A helical minibinder against a streptococcal peptidase

The starting design was an 87-residue minibinder made of two helices joined by a short loop. Both helices lay along a largely helical surface of the target, a peptidase from Streptococcus, possibly just one domain of it. All structures and binding outcomes here were computed, and none was measured.

Starting design: QSLKKEIKKLKKILKMLKKSEKIFDFISKQLKKALKILSKSSDSSAWKKPFKKALKIPLKVLKKLKKKLKKIIKFVEKLIKNVKKSL

Target: MGEIKYDSGQHKQFQDELQKIGDGFDSLITELGNVKTSVSSSLKGEAATALETAIDDLTSKLTKAKTNWHTTKENAKQVEEIIKKADEAAKQAVNKK

Predicted starting complex, target first:
């Protein structure tokens, strides 16, 4: 079977998509915070409380998912560095006289 | 005071919630793109299989959480309907 090869273009595209996903989590959590603020300033009573509670629950679960995503993204960066170092070491071994 | 003013506030909240739903869809789309990038790379990569599995987990979590958002949207739609009945 083929060997693992470092393709900097493919890895860059993959890392960019992982970053966009993280940015998406951030944007979503921020927007839900904005919704909560709008509810708090615009609505009163039990309806406002129910909405704020539901939004808080969703935001909490999204924050946990974001934390897990950052772990996944960081692991992907570490694997990329291992592959890059292995490729560099192989190139150095070939070029040695 | 005005029920029309309350309806306007609720419609703004609904618009913001629908924007949040679009952000869910964007994240899901980017996850699917990342999976496609992995599928195009060499199958000999030992790291590829763990990351394919790792990317499917947030896709499933997002599907579940989007259902929660849809319930919140329906609740706001009901609030709008109820206020309109009071007019």
């Amino acid at each position: 079977m083929g060997e693992i090869k470092y393709d900097s273009g493919q890895h860059k595209q993959f890392q960019d998509e992982l970053q966009k996903i993280g940015d998406g989590f951030d944007s979503l959590i921020t927007e839900l915070g904005n919704v909560k603020t709008s509810v708090s300033s615009s609505l009163k009573g039990e309806a406002a409380t129910a909405l704020e509670t539901a939004i808080d629950d969703l935001t909490s679960k999204l924050t946990k998912a974001k934390t897990n995503w950052h772990t996944t993204k960081e692991n992907a960066k570490q694997v990329e560095e291992i592959i890059k170092k292995a490729d560099e070491a192989a190139k150095q071994a070939v070029n040695k006289k | 005071q005005s029920l029309k003013k309350e309806i306007k506030k609720l419609k703004k909240i609904l618009k913001m919630l629908k924007k949040s739903e679009k952000i869910f869809d964007f994240i899901s789309k980017q996850l699917k793109k990342a999976l496609k990038i992995l599928s195009k790379s060499s199958d000999s990569s030992a790291w590829k299989k763990p990351f394919k599995k790792a990317l499917k987990i947030p896709l499933k979590v997002l599907k579940k959480l989007k259902k929660k958002l849809k319930k919140i949207i329906k609740f706001v739609e009901k609030l709008i309907k109820n206020v309109k009945k009071s007019l």

The binder's first helix ran from target L43, past V35, L28 and I21, to F14. The second returned past target V79, W69, L58 and L51. Most contacts were hydrophobic, though binder K19 and K68 formed salt bridges with target E31 and D57, respectively.

The first mutant changed L to M at position 10 and S to K at position 20, both in the first helix. It showed reduced predicted binding relative to the start. Binder L10 had rested against target L43, while S20 had grazed target L28, E31, L32 and V35. A long, charged lysine may have fitted poorly there, but the mutant could not be placed reliably, and neither edit was tested alone. Both were dropped.

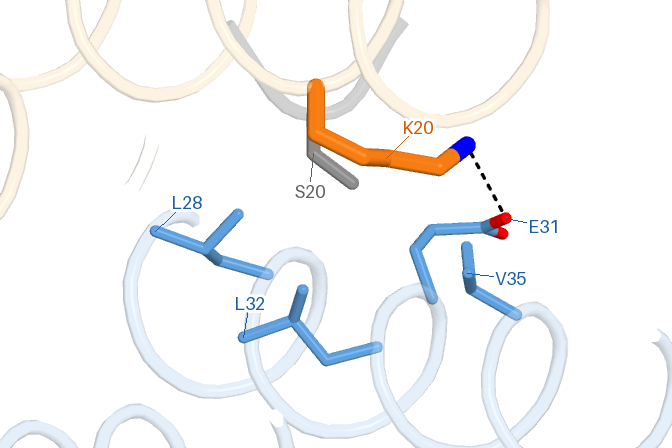
S to K at position 20 near target L28, E31, L32 and V35, with the old side chain gray, the new one orange and target residues blue. Throughout, dashed lines are the polar contacts of just the one model drawn; the text goes by what most predictions agree on, which may be fewer bonds.

Next came L to M at position 55, in the second helix. Per the model, this probably lowered affinity, so the starting design stayed. Binder L55 had sat against target F14 and W69. The more flexible methionine may have supported those rings less well in this design, although no dependable arrangement of the complex emerged to show it.

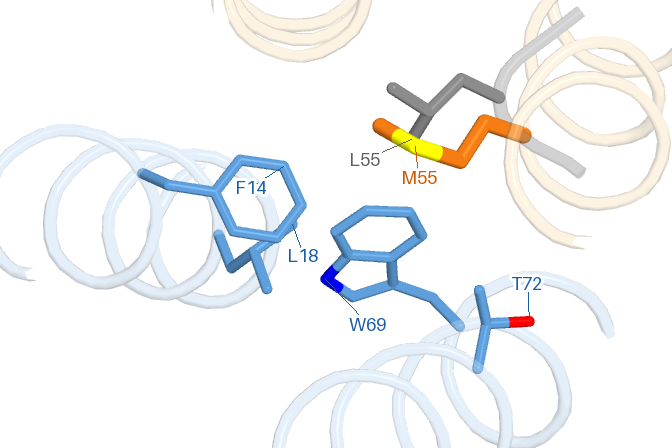
L to M at position 55, with target F14, L18, W69 and T72.

Another mutant combined M to K at position 16, in the first helix, with D to Y at position 43, in the loop. Together these greatly increased predicted affinity, giving a new best design so far. Binder K16 kept methionine's contacts with target V35 and S38 but lost N34. Whereas D43 had found no lasting partner, Y43 hydrogen-bonded to target H11 and lay against H11 and I83, as binder W47 gave up H11. Tyrosine offers both a broad ring and a hydroxyl, so a new loop anchor was a plausible explanation, though the edits were never separated.

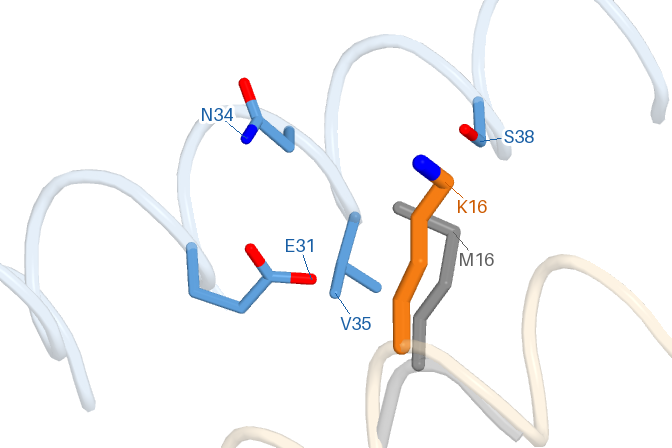
M to K at position 16, with target E31, N34, V35 and S38.

On that background came K to L at position 40, ending the first helix, and L to R at position 69, in the second. This variant showed sharply reduced predicted binding and was discarded. Binder K40 had only brushed target Q10, while L69 had met target L58. Burying arginine's charge beside a leucine could have been costly, but the model gave no trustworthy placement from which to judge.

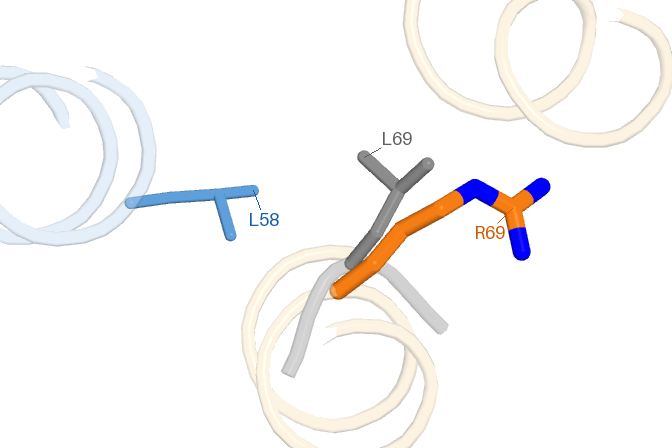
L to R at position 69, with target L58.

The next edits were L to Y at position 10 and A to I at position 54, one in each helix. The model suggested much lower affinity, and neither was kept. Binder Y10 still met target L43, and I54 pressed on target T72, which alanine had scarcely reached. Elsewhere, binder I37 lost target F14, and binder F51 traded target N75 for F14. The added bulk may have shifted the helices, but the contacts did not clearly explain so large a loss.

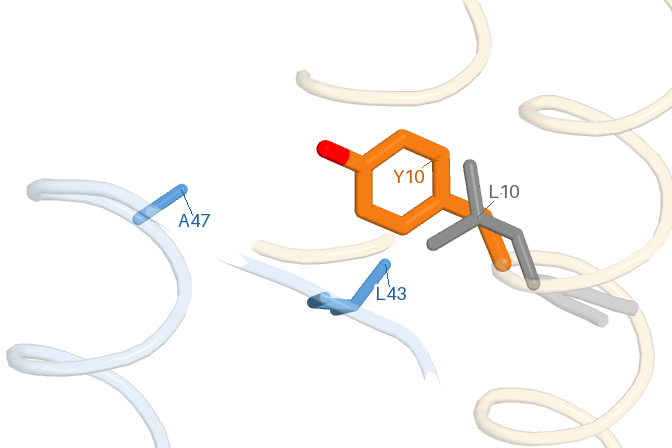
L to Y at position 10, with target L43 and A47.

Within the first helix, I to L at position 27 came with K to M at position 33. The pair greatly decreased computed affinity and was dropped. Binder I27 had nestled against target G24, F25 and L28, and K33 against target E17. Leucine branches differently from isoleucine, and methionine removed a positive charge near a glutamate. Either could have mattered, but the mutant's position on the target remained uncertain.

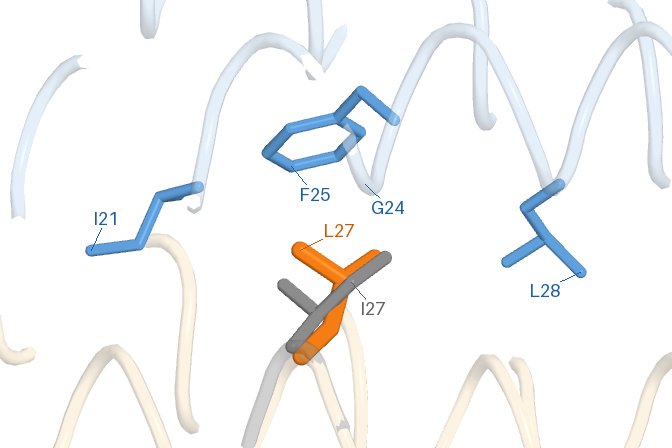
I to L at position 27, with target I21, G24, F25 and L28.

In the same helix came Q to H at position 30. This variant showed greatly improved predicted binding and became the best design so far. In the preceding best, binder Q30 touched target K20 and I21 but lacked its original hydrogen bond to target E17. H30 kept that packing and made the bond, although binder I37 lost target E17 and binder L38 lost target F14. The gain belonged to this edit alone, perhaps because the rigid ring held a hydrogen-bond donor toward the glutamate.

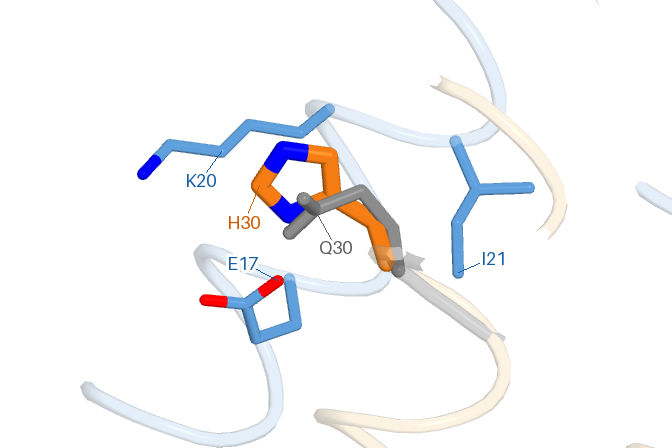
Q to H at position 30, with target E17, K20 and I21.

The second helix then received L to Y at position 69 and I to V at position 72. Per the model, affinity probably fell, and both were set aside. Binder residue 69 switched from target L58 to L32, while the shorter V72 only skimmed target A54, against which isoleucine had packed. Enlarging one side chain and trimming its neighbor may have made this hydrophobic surface fit less evenly.

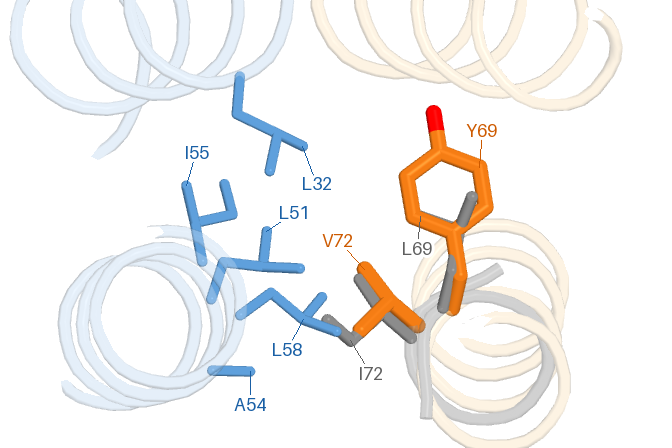
I to V at position 72 and L to Y at position 69, with target L32, L51, A54, I55 and L58.

Next, I to T at position 23, in the first helix, accompanied L to M at position 55. These left predicted affinity about the same and were not carried forward. Binder T23 kept target L28 and E31, lost S27 and hydrogen-bonded to E31, while binder K19 lost its salt bridge to that glutamate. M55 retained target F14 and W69. Since this methionine had been unfavorable alone, its cost may have depended on the background or been offset by threonine.

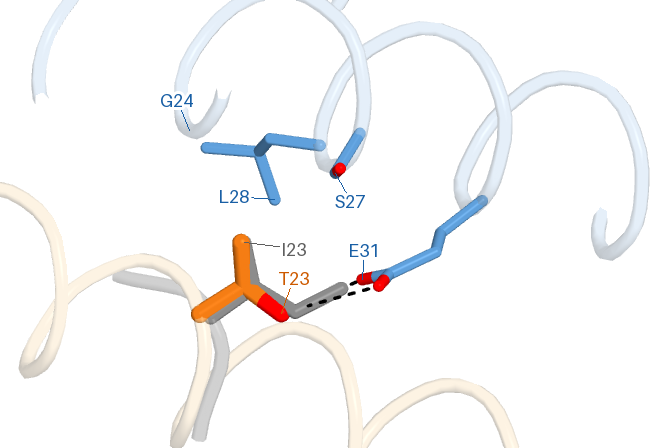
I to T at position 23, with target G24, S27, L28 and E31.

Another first-helix mutant changed F to E at position 26 and H to D at position 30. It showed far weaker predicted binding and was rejected. Binder F26 had covered target K20 and G24, and H30 had bonded to target E17. The model could not settle on a placement, but removing both rings and bringing negative charge toward E17 offered a reasonable explanation.

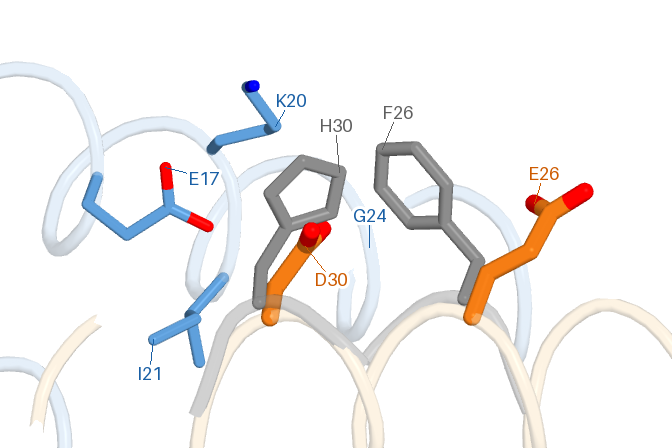
H to D at position 30 and F to E at position 26, with target E17, K20, I21 and G24.

Then came S to N at position 42, in the loop, with L to I at position 55. According to the model, these probably boosted affinity, and the mutant became the best design so far. Binder N42 preserved serine's backbone hydrogen bond to target Q10, and I55 still met target F14 and W69. The gains lay elsewhere: binder K33 formed a salt bridge with target E17, L38 regained target F14, and S41 settled against target Q10. A small repositioning seemed likely, though it could not be assigned to either edit.

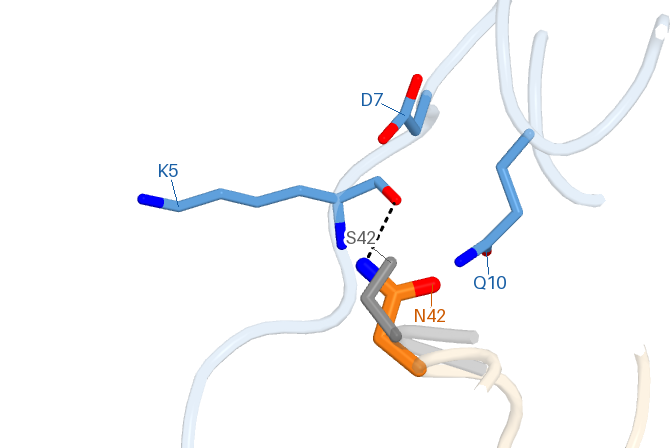
S to N at position 42, with target K5, D7 and Q10.

Within the loop, S to G at position 41 made little difference to expected affinity, and serine stayed. Glycine barely reached target Q10, where serine had rested, and binder Y43 lost target I83. Neither contact appeared essential in this setting.

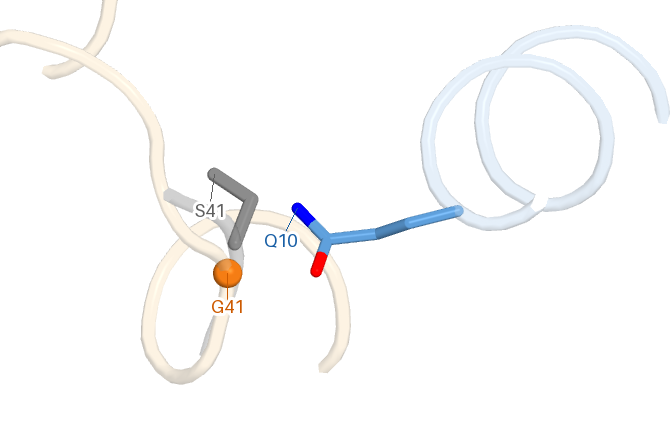
S to G at position 41, with target Q10.

The next variant changed A to W at position 34, in the first helix, and S to I at position 44, in the loop. It showed greatly reduced predicted binding and was dropped. Binder A34 had touched target F14, whereas W34 also reached E17, L18 and A76 and hydrogen-bonded to the F14 backbone. I44 spread over target G2, E3 and I4, where serine had only grazed I4. Yet binder Y43 lost its hold on target H11 and moved to F14 and E80. The new contacts may have come at the price of displacing the loop.

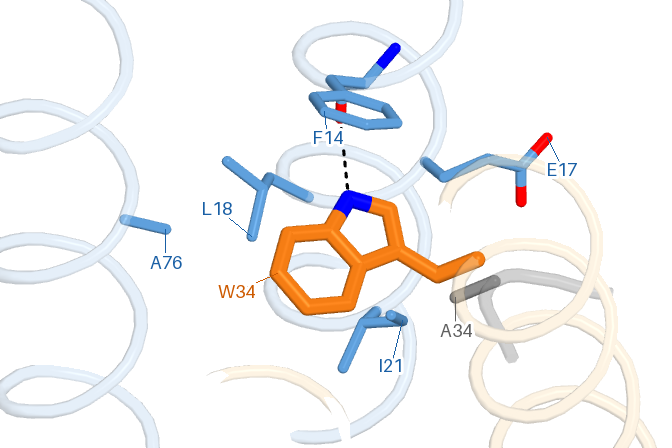
A to W at position 34, with target F14, E17, L18, I21 and A76.

Another mutant paired N to L at position 42, in the loop, with F to L at position 51, in the second helix. Per the model, affinity probably changed little, and neither was adopted. Binder residue 42 lost its backbone bond to target Q10, and L51 kept target A76 but let go of T72, N75 and V79. The contacts did not explain why these losses were tolerated.

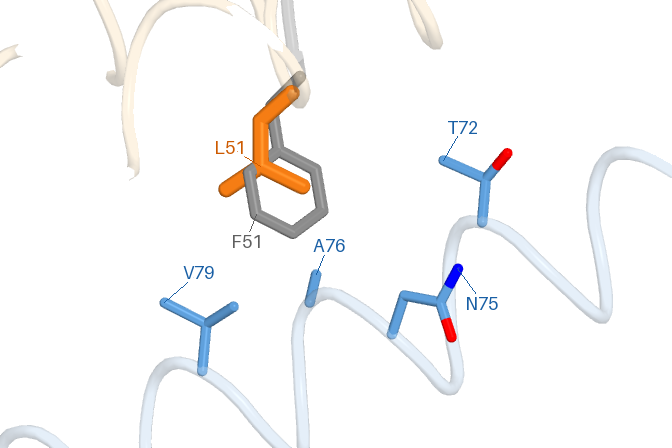
F to L at position 51, with target T72, N75, A76 and V79.

Within the second helix, A to V at position 54 and L to Q at position 69 sharply decreased predicted affinity, so both were discarded. The new side chains still touched target T72 and L58, respectively, leaving no obvious lost contact to blame. Valine may have crowded its site, or glutamine's polar amide may have been a poor partner for leucine.

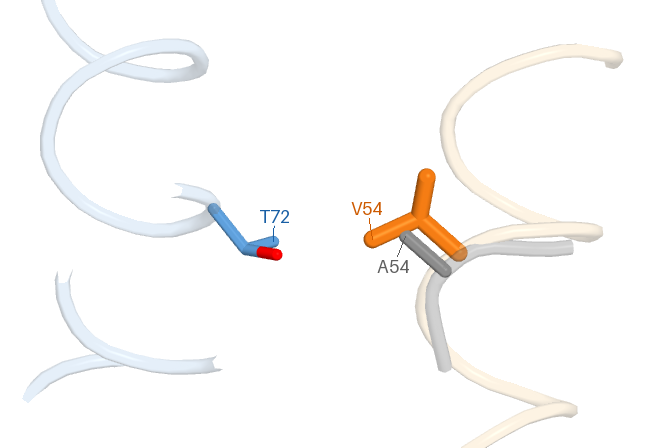
A to V at position 54, with target T72.

The first helix then received I to F at position 23 and F to D at position 24. This variant showed essentially unchanged predicted binding and was not retained. Binder F23 kept isoleucine's contacts with target S27, L28 and E31. D24 lost target L62 and only brushed L28. The larger residue 23 might have compensated, but its contacts did not establish that.

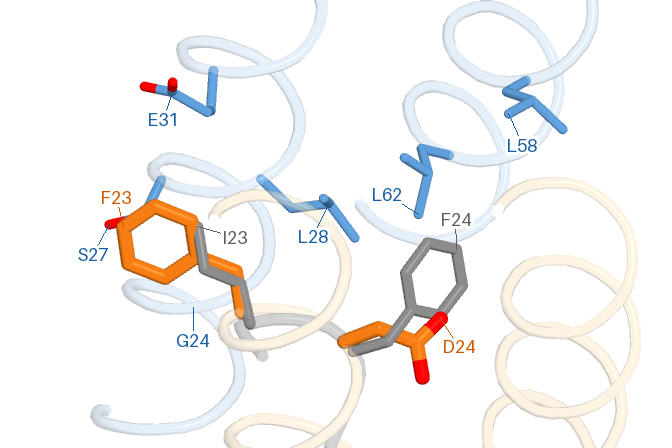
I to F at position 23 and F to D at position 24, with target G24, S27, L28, E31, L58 and L62.

The best design overall carried M to K at position 16, Q to H at position 30, S to N at position 42, D to Y at position 43 and L to I at position 55. Its interface was modelled with confidence, and its predicted binding was far better than the start's.

Final design: QSLKKEIKKLKKILKKLKKSEKIFDFISKHLKKALKILSKSNYSSAWKKPFKKAIKIPLKVLKKLKKKLKKIIKFVEKLIKNVKKSL

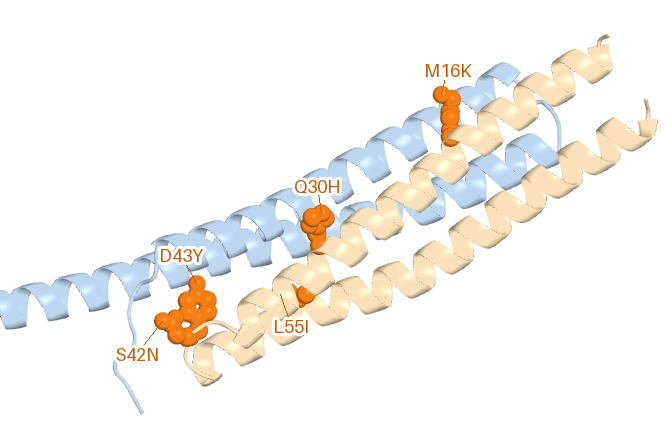
The whole final complex, with the target pale blue, the binder pale orange and side chains that differ from the start as orange spheres.

The predictions favored a long hydrophobic face with well-placed polar partners. In the binder's first helix, L10 and I13 covered target L43, I27 lay over target G24, and A34, I37 and L38 surrounded target F14. In the second, I55 met target F14 and W69, while L65 and L69 met target L58. The clearest single preference was histidine at binder position 30, hydrogen-bonding to target E17. Tyrosine at 43, beside target H11, was favored together with lysine at 16, as was isoleucine at 55 together with asparagine at 42. Binder positions 23, 24, 41, 42 and 51 tolerated change in the combinations tried.

What the predictions disfavored was less certain, since most edits came in pairs. They argued against extra bulk at binder positions 20, 34 and 54, acidic residues at 26 and 30, and replacing L10, I27 or K33. They especially favored keeping leucine at 69, where charged, aromatic and polar replacements all appeared in designs predicted to bind less well.